# Designing a nanobody against the PH domain of Rho guanine nucleotide exchange factor 9

The target is the PH domain of rat Rho guanine nucleotide exchange factor 9.

Target sequence: ELIYTGEMAWIYQPYGRNQQRVFFLFDHQMVLCKKDLIRRDILYYKGRIDMDKYEVIDIEDGRDDDFNVSMKNAFKLHNKETEEVHLFFAKKLEEKIRWLRAFREERK

Starting nanobody, numbered sequentially along the chain: QVQLQESGGGLVQAGGSLRLSCAASGNIDDFLALGWYRQAPGKERELVASIVLFGITNYADSVKGRFTISRDNAKNTVYLQMNSLKPEDTAVYYCAAGNGILRSSGTPLASFMAYWGQGTQVTVSS

Backbone model:
Amino acid sequence: ELIYTGEMAWIYQPYGRNQQRVFFLFDHQMVLCKKDLIRRDILYYKGRIDMDKYEVIDIEDGRDDDFNVSMKNAFKLHNKETEEVHLFFAKKLEEKIRWLRAFREERK
Amino acid sequence: QVQLQESGGGLVQAGGSLRLSCAASGNIDDFLALGWYRQAPGKERELVASIVLFGITNYADSVKGRFTISRDNAKNTVYLQMNSLKPEDTAVYYCAAGNGILRSSGTPLASFMAYWGQGTQVTVSS
Repeated sequence: ELIYTGEMAWIYQPYGRNQQRVFFLFDHQMVLCKKDLIRRDILYYKGRIDMDKYEVIDIEDGRDDDFNVSMKNAFKLHNKETEEVHLFFAKKLEEKIRWLRAFREERK
Repeated sequence: QVQLQESGGGLVQAGGSLRLSCAASGNIDDFLALGWYRQAPGKERELVASIVLFGITNYADSVKGRFTISRDNAKNTVYLQMNSLKPEDTAVYYCAAGNGILRSSGTPLASFMAYWGQGTQVTVSS
């Protein structure tokens, strides 16, 4: 049921700020939560992404054309119908690769 | 604003069964956690069962194997099936919804619950 989980930096376009979130990837959806500022073992629900409406796009390091940020270990989810974009930054390349593999599993 | 309304309580003999329902006025998919709490006279309110959006359920030790929480999103309703009832299960049962959980267990503390029902009395006679 749960395919993968981890923390990533997240930006929701077009004017979103960089925010740290905890993500839980399931079949058809990804749930995002925020850690409590003081009690870090507490999670608050912040929303979900309908994975059936988004394509996963790998982003090469260094490109900054659309987001005004340096791209490192990044990928995005793009909704072709609405043009909504969720931009993600993993802390390490290894973590990015694990996320991309998890999305491949979700797409099966 | 979400309103929660419990039903299905009543008087039952020990060993019997009841099914509690909690109808919501808002979409229960908007909440991370849904749960049933109970409070017996003179006691603290305690979590009986909870279900979180991604499927994790939790039960108090005293009800494991006897009670089952479930949800029906199409009917916007949360259920508590209570089997093999004991006099110690006598309490007012409350439905609750909220968006906070403990990460380690998936368990919602009562203080994390934003909406509460009015309660339904369950009385189990010996």

All structures and binding outcomes here are computed predictions rather than measurements.

## 1. Ile101Arg and Arg103Leu

In the binder's CDR3, Ile101 and Arg103 make backbone-to-backbone hydrogen bonds with target Leu43 and Asp41, respectively. Arg103 also forms a salt bridge with target Glu7 and rests against Val22 and Leu43, near the similarly charged Lys35.

The mutant ranks lower than the starting design. Its predicted placement is too uncertain to show contacts, though losing the arginine's reach and charge at 103 may contribute.

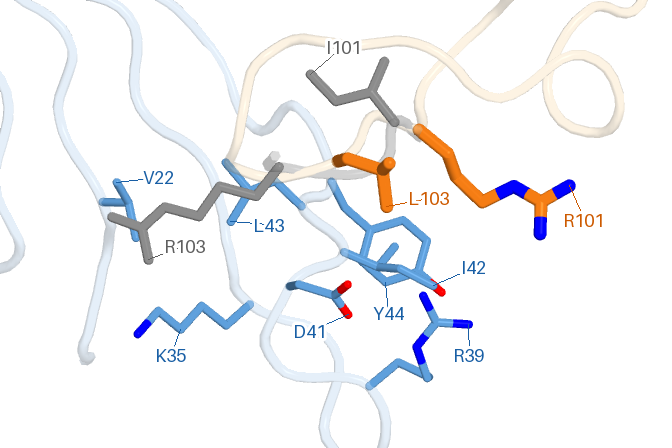
Arg103Leu and Ile101Arg, with old side chains in gray, new ones in orange, and target residues including Val22, Asp41 and Leu43 in blue. Dashes in these pictures mark polar contacts in a single prediction; the text counts only contacts that most of the models share.

## 2. Leu53Gly and Phe54Tyr

In CDR2, Leu53 touches target Tyr45 and Phe54 touches target Phe26. Replacing both gives a mutant that ranks far lower than the start, with no reliable binding geometry. Glycine removes a hydrophobic side chain and loosens the loop, while tyrosine adds a hydroxyl that needs a partner, so either could be responsible.

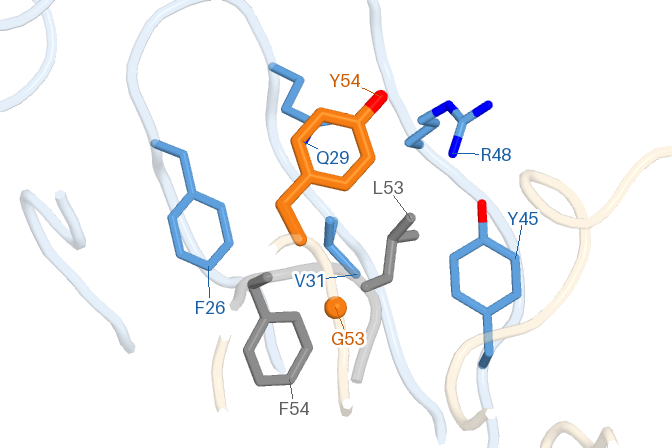
Phe54Tyr and Leu53Gly overlaid on the earlier design's pose, near target Phe26, Val31 and Tyr45.

## 3. Asn99Ser and Phe112Val

CDR3 residue Asn99 lies against target Tyr45 and pairs with its backbone, while Phe112 leans on target Ile42. This pair ranks lower than the start. The model cannot place it with confidence, but both side chains shrink and might cover this target strand less well.

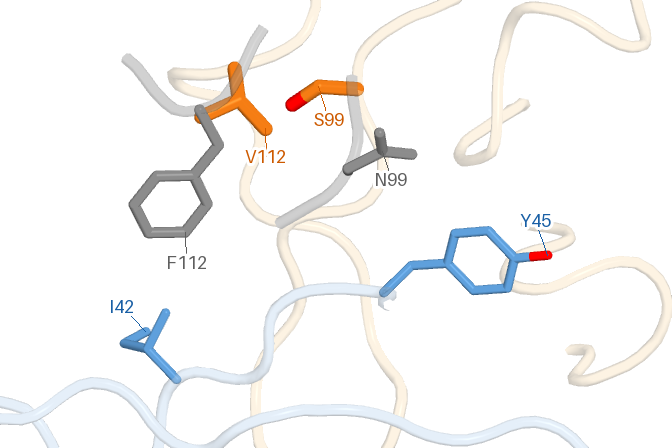
Asn99Ser and Phe112Val beside target Ile42 and Tyr45.

## 4. Leu32Ala and Leu109Arg

Leu32 in CDR1 contacts target Tyr45, and Leu109 in CDR3 only grazes target Arg39. The mutant ranks about level with the start, which remains the best design so far.

Ala32 still reaches Tyr45, and Arg109 puts a positive charge near Arg39. CDR2 changes partners: Leu53 trades target Tyr45 for Phe24, and Phe54 trades target Phe26 for Tyr45 and Arg48. Gains and losses may roughly cancel.

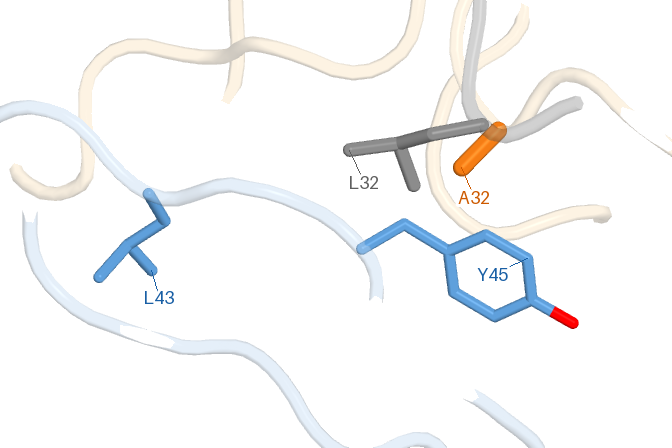
Leu32Ala with target Leu43 and Tyr45.

## 5. Gly55Val and Leu109Arg

Gly55 in CDR2 has no lasting contact with the target, and Leu109 just brushes target Arg39. This mutant ranks far higher than the start and becomes the best design so far, so both replacements carry forward.

Val55 packs against target Phe26. Leu53 moves from target Tyr45 to Phe24 and Phe26, while Phe54 leaves Phe26 for Tyr45. A better hydrophobic fit across the target's sheet is the likely reason, since Arg109 sits by a like charge and brings no evident gain in mutant 4. Neither replacement is tested alone, however.

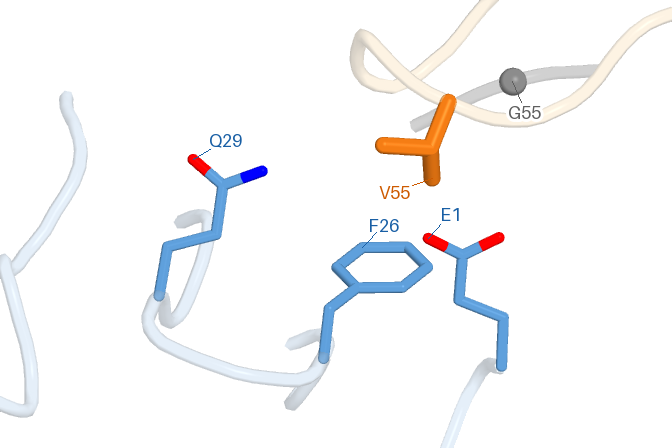
Gly55Val near target Phe26 and Gln29.

## 6. Asn99Ile and Arg103Gln

Asn99 packs against target Tyr45 and bonds to its backbone. Arg103 now contacts target Val22 and Leu43 and pairs with the backbone of Asp41. Against the best design so far, the mutant ranks far lower.

Those backbone bonds survive, but Ile99 loses the packing with Tyr45 and Gln103 no longer reaches Val22. In CDR1, Asp29 also loses its backbone hydrogen bond to target Arg48. Backbone pairing in CDR3 seems insufficient without the surrounding contacts.

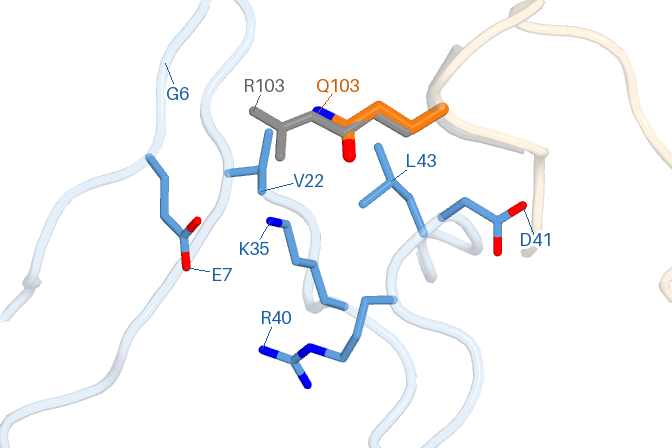
Arg103Gln among target Glu7, Val22, Asp41 and Leu43.

## 7. Ile56Pro and Phe112Gly

Ile56 in CDR2 rests on target Phe26, and Phe112 on target Ile42. The resulting design ranks far lower, and its position on the target is uncertain. Proline may distort CDR2 while glycine strips a ring from CDR3, potentially disturbing separate hydrophobic patches at once.

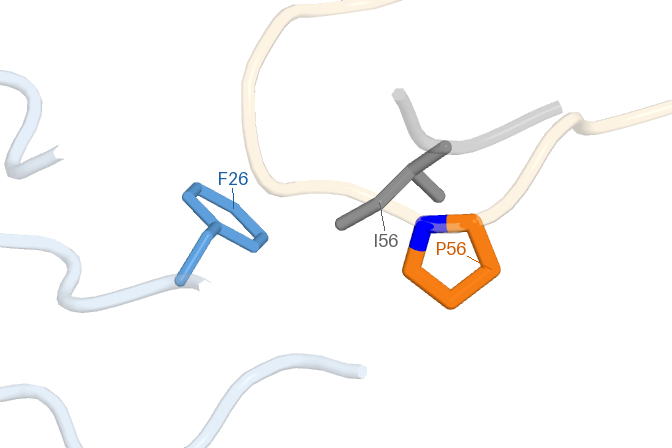
Ile56Pro overlaid on the earlier design's pose, beside target Phe26.

## 8. Phe54Tyr and Asn99Ser

Binder Phe54 now sits against target Val31, Tyr45 and Arg48, and Asn99 also engages Tyr45. The mutant ranks far lower, with no dependable model of the complex. Each replacement has already appeared in a lower-ranking pair, and together they may upset the fit around Tyr45, but their effects cannot be separated.

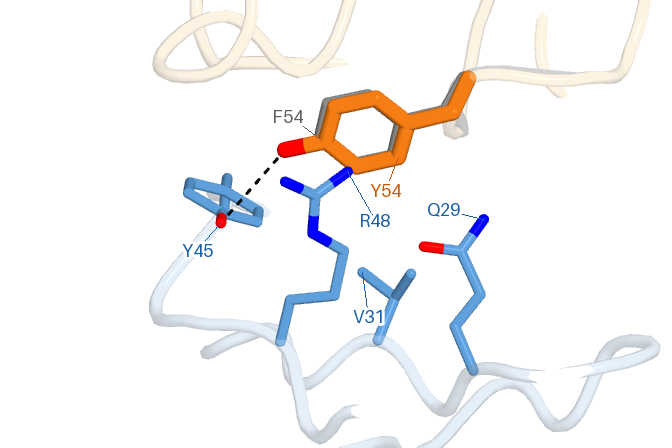
Phe54Tyr with target Val31, Tyr45 and Arg48.

## 9. Leu32Ile and Arg103Leu

Leu32 touches target Cys33 and Tyr45, while Arg103 spans target Val22 and Leu43. This combination ranks lower than the best design so far.

Ile32 keeps Tyr45 but loses Cys33. Leu103 retains the backbone bond to target Asp41 and packs against Asp41 and Leu43, but misses Val22. Binder Ile101 gains packing with Leu43, apparently too little to compensate.

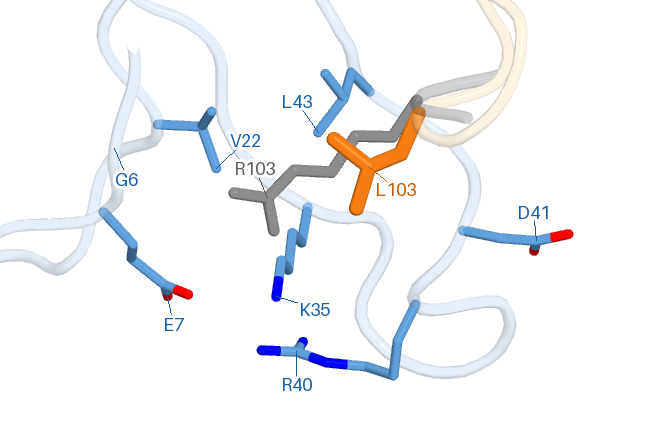
Arg103Leu near target Val22, Asp41 and Leu43.

## 10. Val52Ile and Gly100Phe

Val52 in CDR2 makes no consistent contact, and Gly100 in CDR3 skims target Leu43 and Tyr44. With both enlarged, the design ranks lower.

Ile52 still finds no partner, whereas Phe100 packs against target Ile42 and Tyr44, and binder Leu102 reaches Ile42. In exchange, Asn99 and Phe112 lose their packing, and Asp29 loses its backbone bond to target Arg48. The new ring probably displaces contacts worth more than it adds.

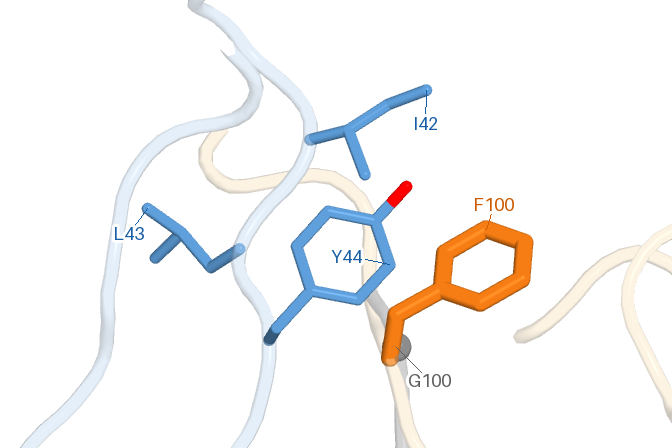
Gly100Phe alongside target Ile42, Leu43 and Tyr44.

## 11. Arg103Tyr and Arg109Gly

Arg103 lies on target Val22 and Leu43 near Lys35, and Arg109 is close to target Arg39. The mutant ranks lower.

Tyr103 keeps the backbone pairing and touches target Phe24, Asp41 and Leu43, but not Val22, while Gly109 has no stable contact. Any relief from charge repulsion seems outweighed, perhaps by the lost Val22 contact or a floppier loop.

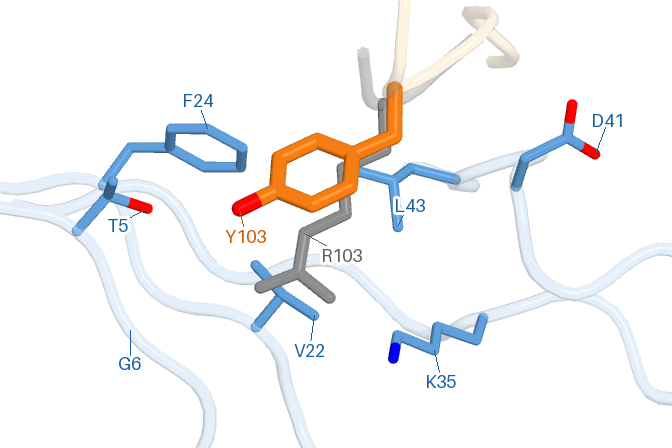
Arg103Tyr amid target Val22, Phe24, Asp41 and Leu43.

## 12. Phe54His and Ile56Leu

Phe54 contacts target Val31, Tyr45 and Arg48, and Ile56 contacts target Phe26. This CDR2 mutant ranks far lower than the best design so far.

Leu56 holds on to Phe26, but His54 keeps only Tyr45. Binder Asp29 loses both its salt bridge and its backbone bond to Arg48. The smaller, more polar ring may support this side of the interface poorly.

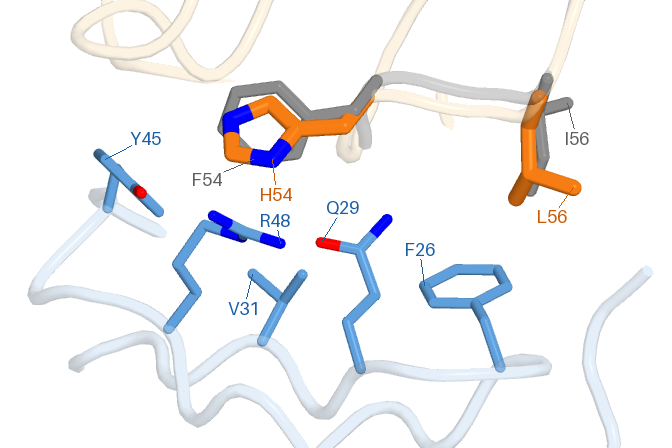
Phe54His and Ile56Leu with target Phe26, Val31, Tyr45 and Arg48.

## 13. Phe54Leu and Arg109Asn

These replacements alter Phe54, nestled among target Val31, Tyr45 and Arg48, and Arg109, next to target Arg39. The design ranks far lower.

Leu54 retains only Val31, Asn109 makes no lasting contact, and Asp29 again loses its bonds to Arg48. The resemblance to mutant 12 suggests that releasing Arg48 is costly, and that hydrophobicity alone is not enough at 54.

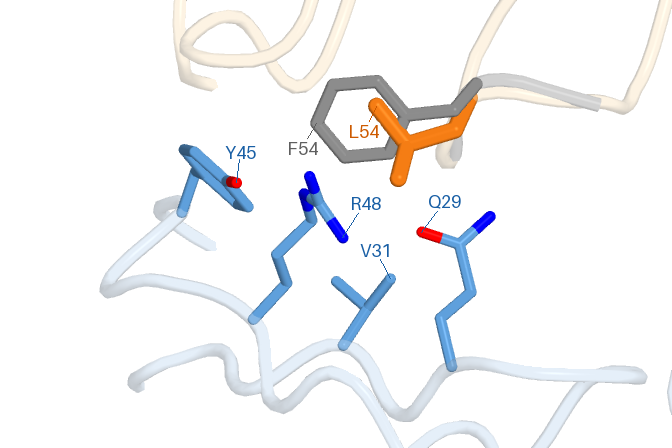
Phe54Leu near target Val31, Tyr45 and Arg48.

## 14. Leu53Met and Phe54Glu

Leu53 covers target Phe24, Phe26 and Val31, while Phe54 meets target Val31, Tyr45 and Arg48. The ranking is about unchanged, and neither replacement is kept.

Met53 covers the same residues as leucine. Glu54 gives up the ring's packing but forms a salt bridge with Arg48, while Asp29 loses its own bridge and keeps its backbone bond. Ile101 also gains packing with target Leu43. Engaging Arg48 through charge plausibly offsets the missing ring.

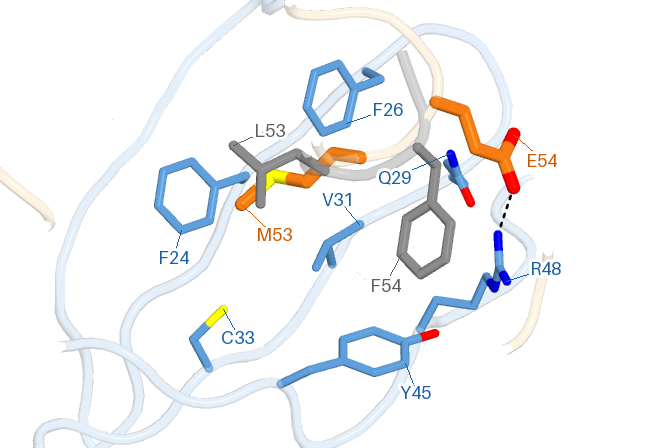
Leu53Met and Phe54Glu with target Phe24, Phe26, Val31 and Arg48.

## 15. Phe54Trp and Leu102His

Phe54 fills the space by target Val31, Tyr45 and Arg48, whereas Leu102 in CDR3 only lightly meets target Asp41 and Ile42. The mutant ranks far lower, and no convincing bound arrangement emerges. Tryptophan may be too bulky here, though the histidine could also contribute.

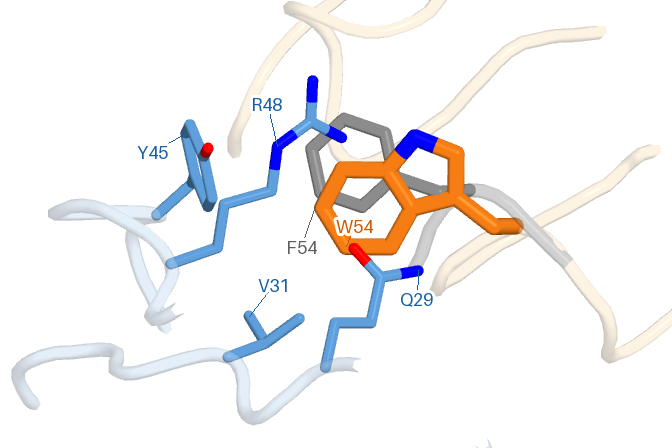
Phe54Trp beside target Gln29, Val31, Tyr45 and Arg48.

## 16. Gly106Leu and Ser111Asp

Neither Gly106 nor Ser111, both in CDR3, has a regular partner on the target. This mutant ranks higher and becomes the best design so far, keeping both replacements.

Leu106 packs against target Phe24, which binder Leu53 also touches, while Asp111 makes no stable contact. Extending the hydrophobic patch is the simplest explanation, although an indirect effect of the aspartate remains possible.

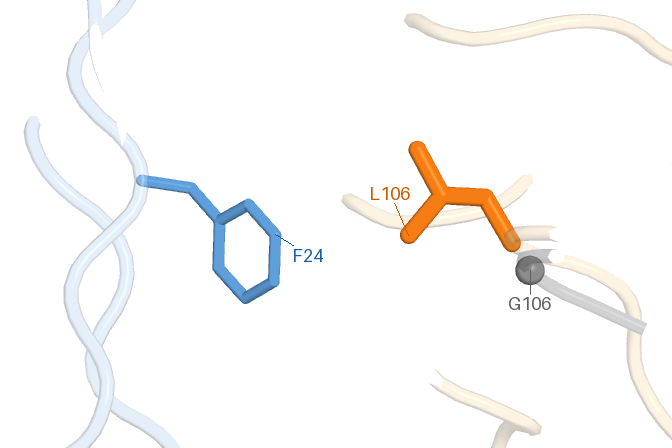
Gly106Leu next to target Phe24.

## 17. Asn99Thr and Ser104Asp

Asn99 has packing and backbone contact with target Tyr45, and Ser104 in CDR3 hydrogen-bonds to target Asp41. Compared with mutant 16, this one ranks lower.

Thr99 keeps the backbone bond but loses the packing. Asp104 loses serine's bonds to Asp41, and Arg103 loses a backbone hydrogen bond to that residue too. Repulsion between the aspartates is a likely contributor.

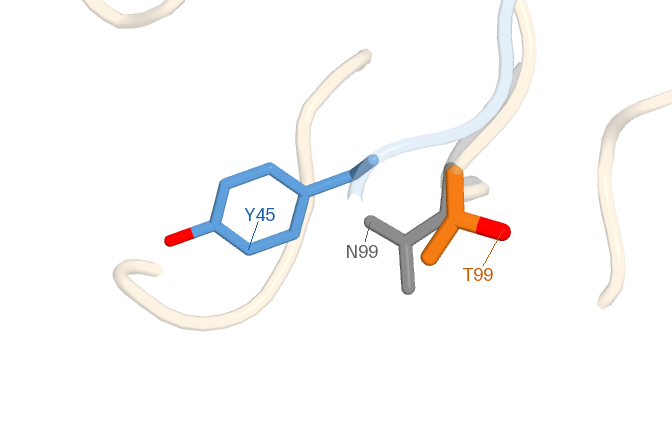
Asn99Thr beside target Tyr45.

## The resulting design and what the target wants

The best design overall is mutant 16, which carries Gly55Val, Gly106Leu, Leu109Arg and Ser111Asp. It ranks far higher than the start and has a confidently predicted interface.

Final sequence: QVQLQESGGGLVQAGGSLRLSCAASGNIDDFLALGWYRQAPGKERELVASIVLFVITNYADSVKGRFTISRDNAKNTVYLQMNSLKPEDTAVYYCAAGNGILRSSLTPRADFMAYWGQGTQVTVSS

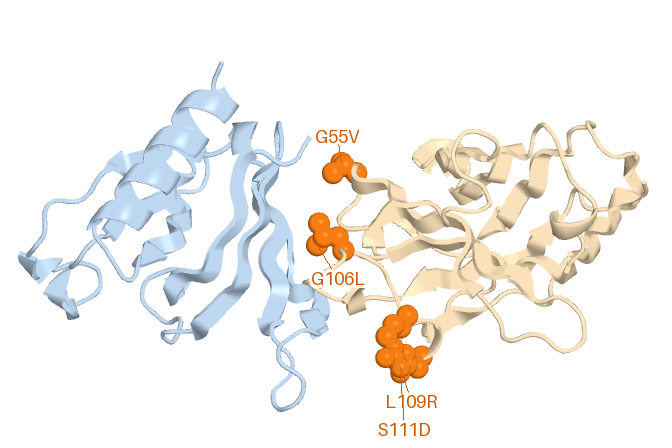
The whole final complex, with the target in pale blue, the binder in pale orange and side chains that differ from the start as orange spheres.

The predictions favor hydrophobic coverage of target Phe24, Phe26 and Val31, supplied by aliphatic side chains at binder positions 53, 55, 56 and 106. Both improvements include replacing a glycine with a side chain that reaches this patch. Beside it, Leu32 covers target Cys33 and Tyr45, while Asp29 and Phe54 hold target Arg48. Phenylalanine suits position 54, and the only alternative tried that keeps level is glutamate, paired with Met53.

In CDR3, the predictions favor backbone pairing of positions 99, 101 and 103 with target Tyr45, Leu43 and Asp41. The preferred side chains around it are asparagine at 99, a long arginine at 103 that reaches target Val22 and Glu7, a neutral hydrogen-bonding serine at 104, and phenylalanine at 112 against target Ile42. The contacts show no clear benefit from Arg109 or Asp111.

Because the replacements come in pairs, warnings about single positions are inferences. The predictions disfavor glycine at 53, proline at 56, a bulky ring at 100, a small residue at 112, an acid facing target Asp41, and changes that let go of target Arg48.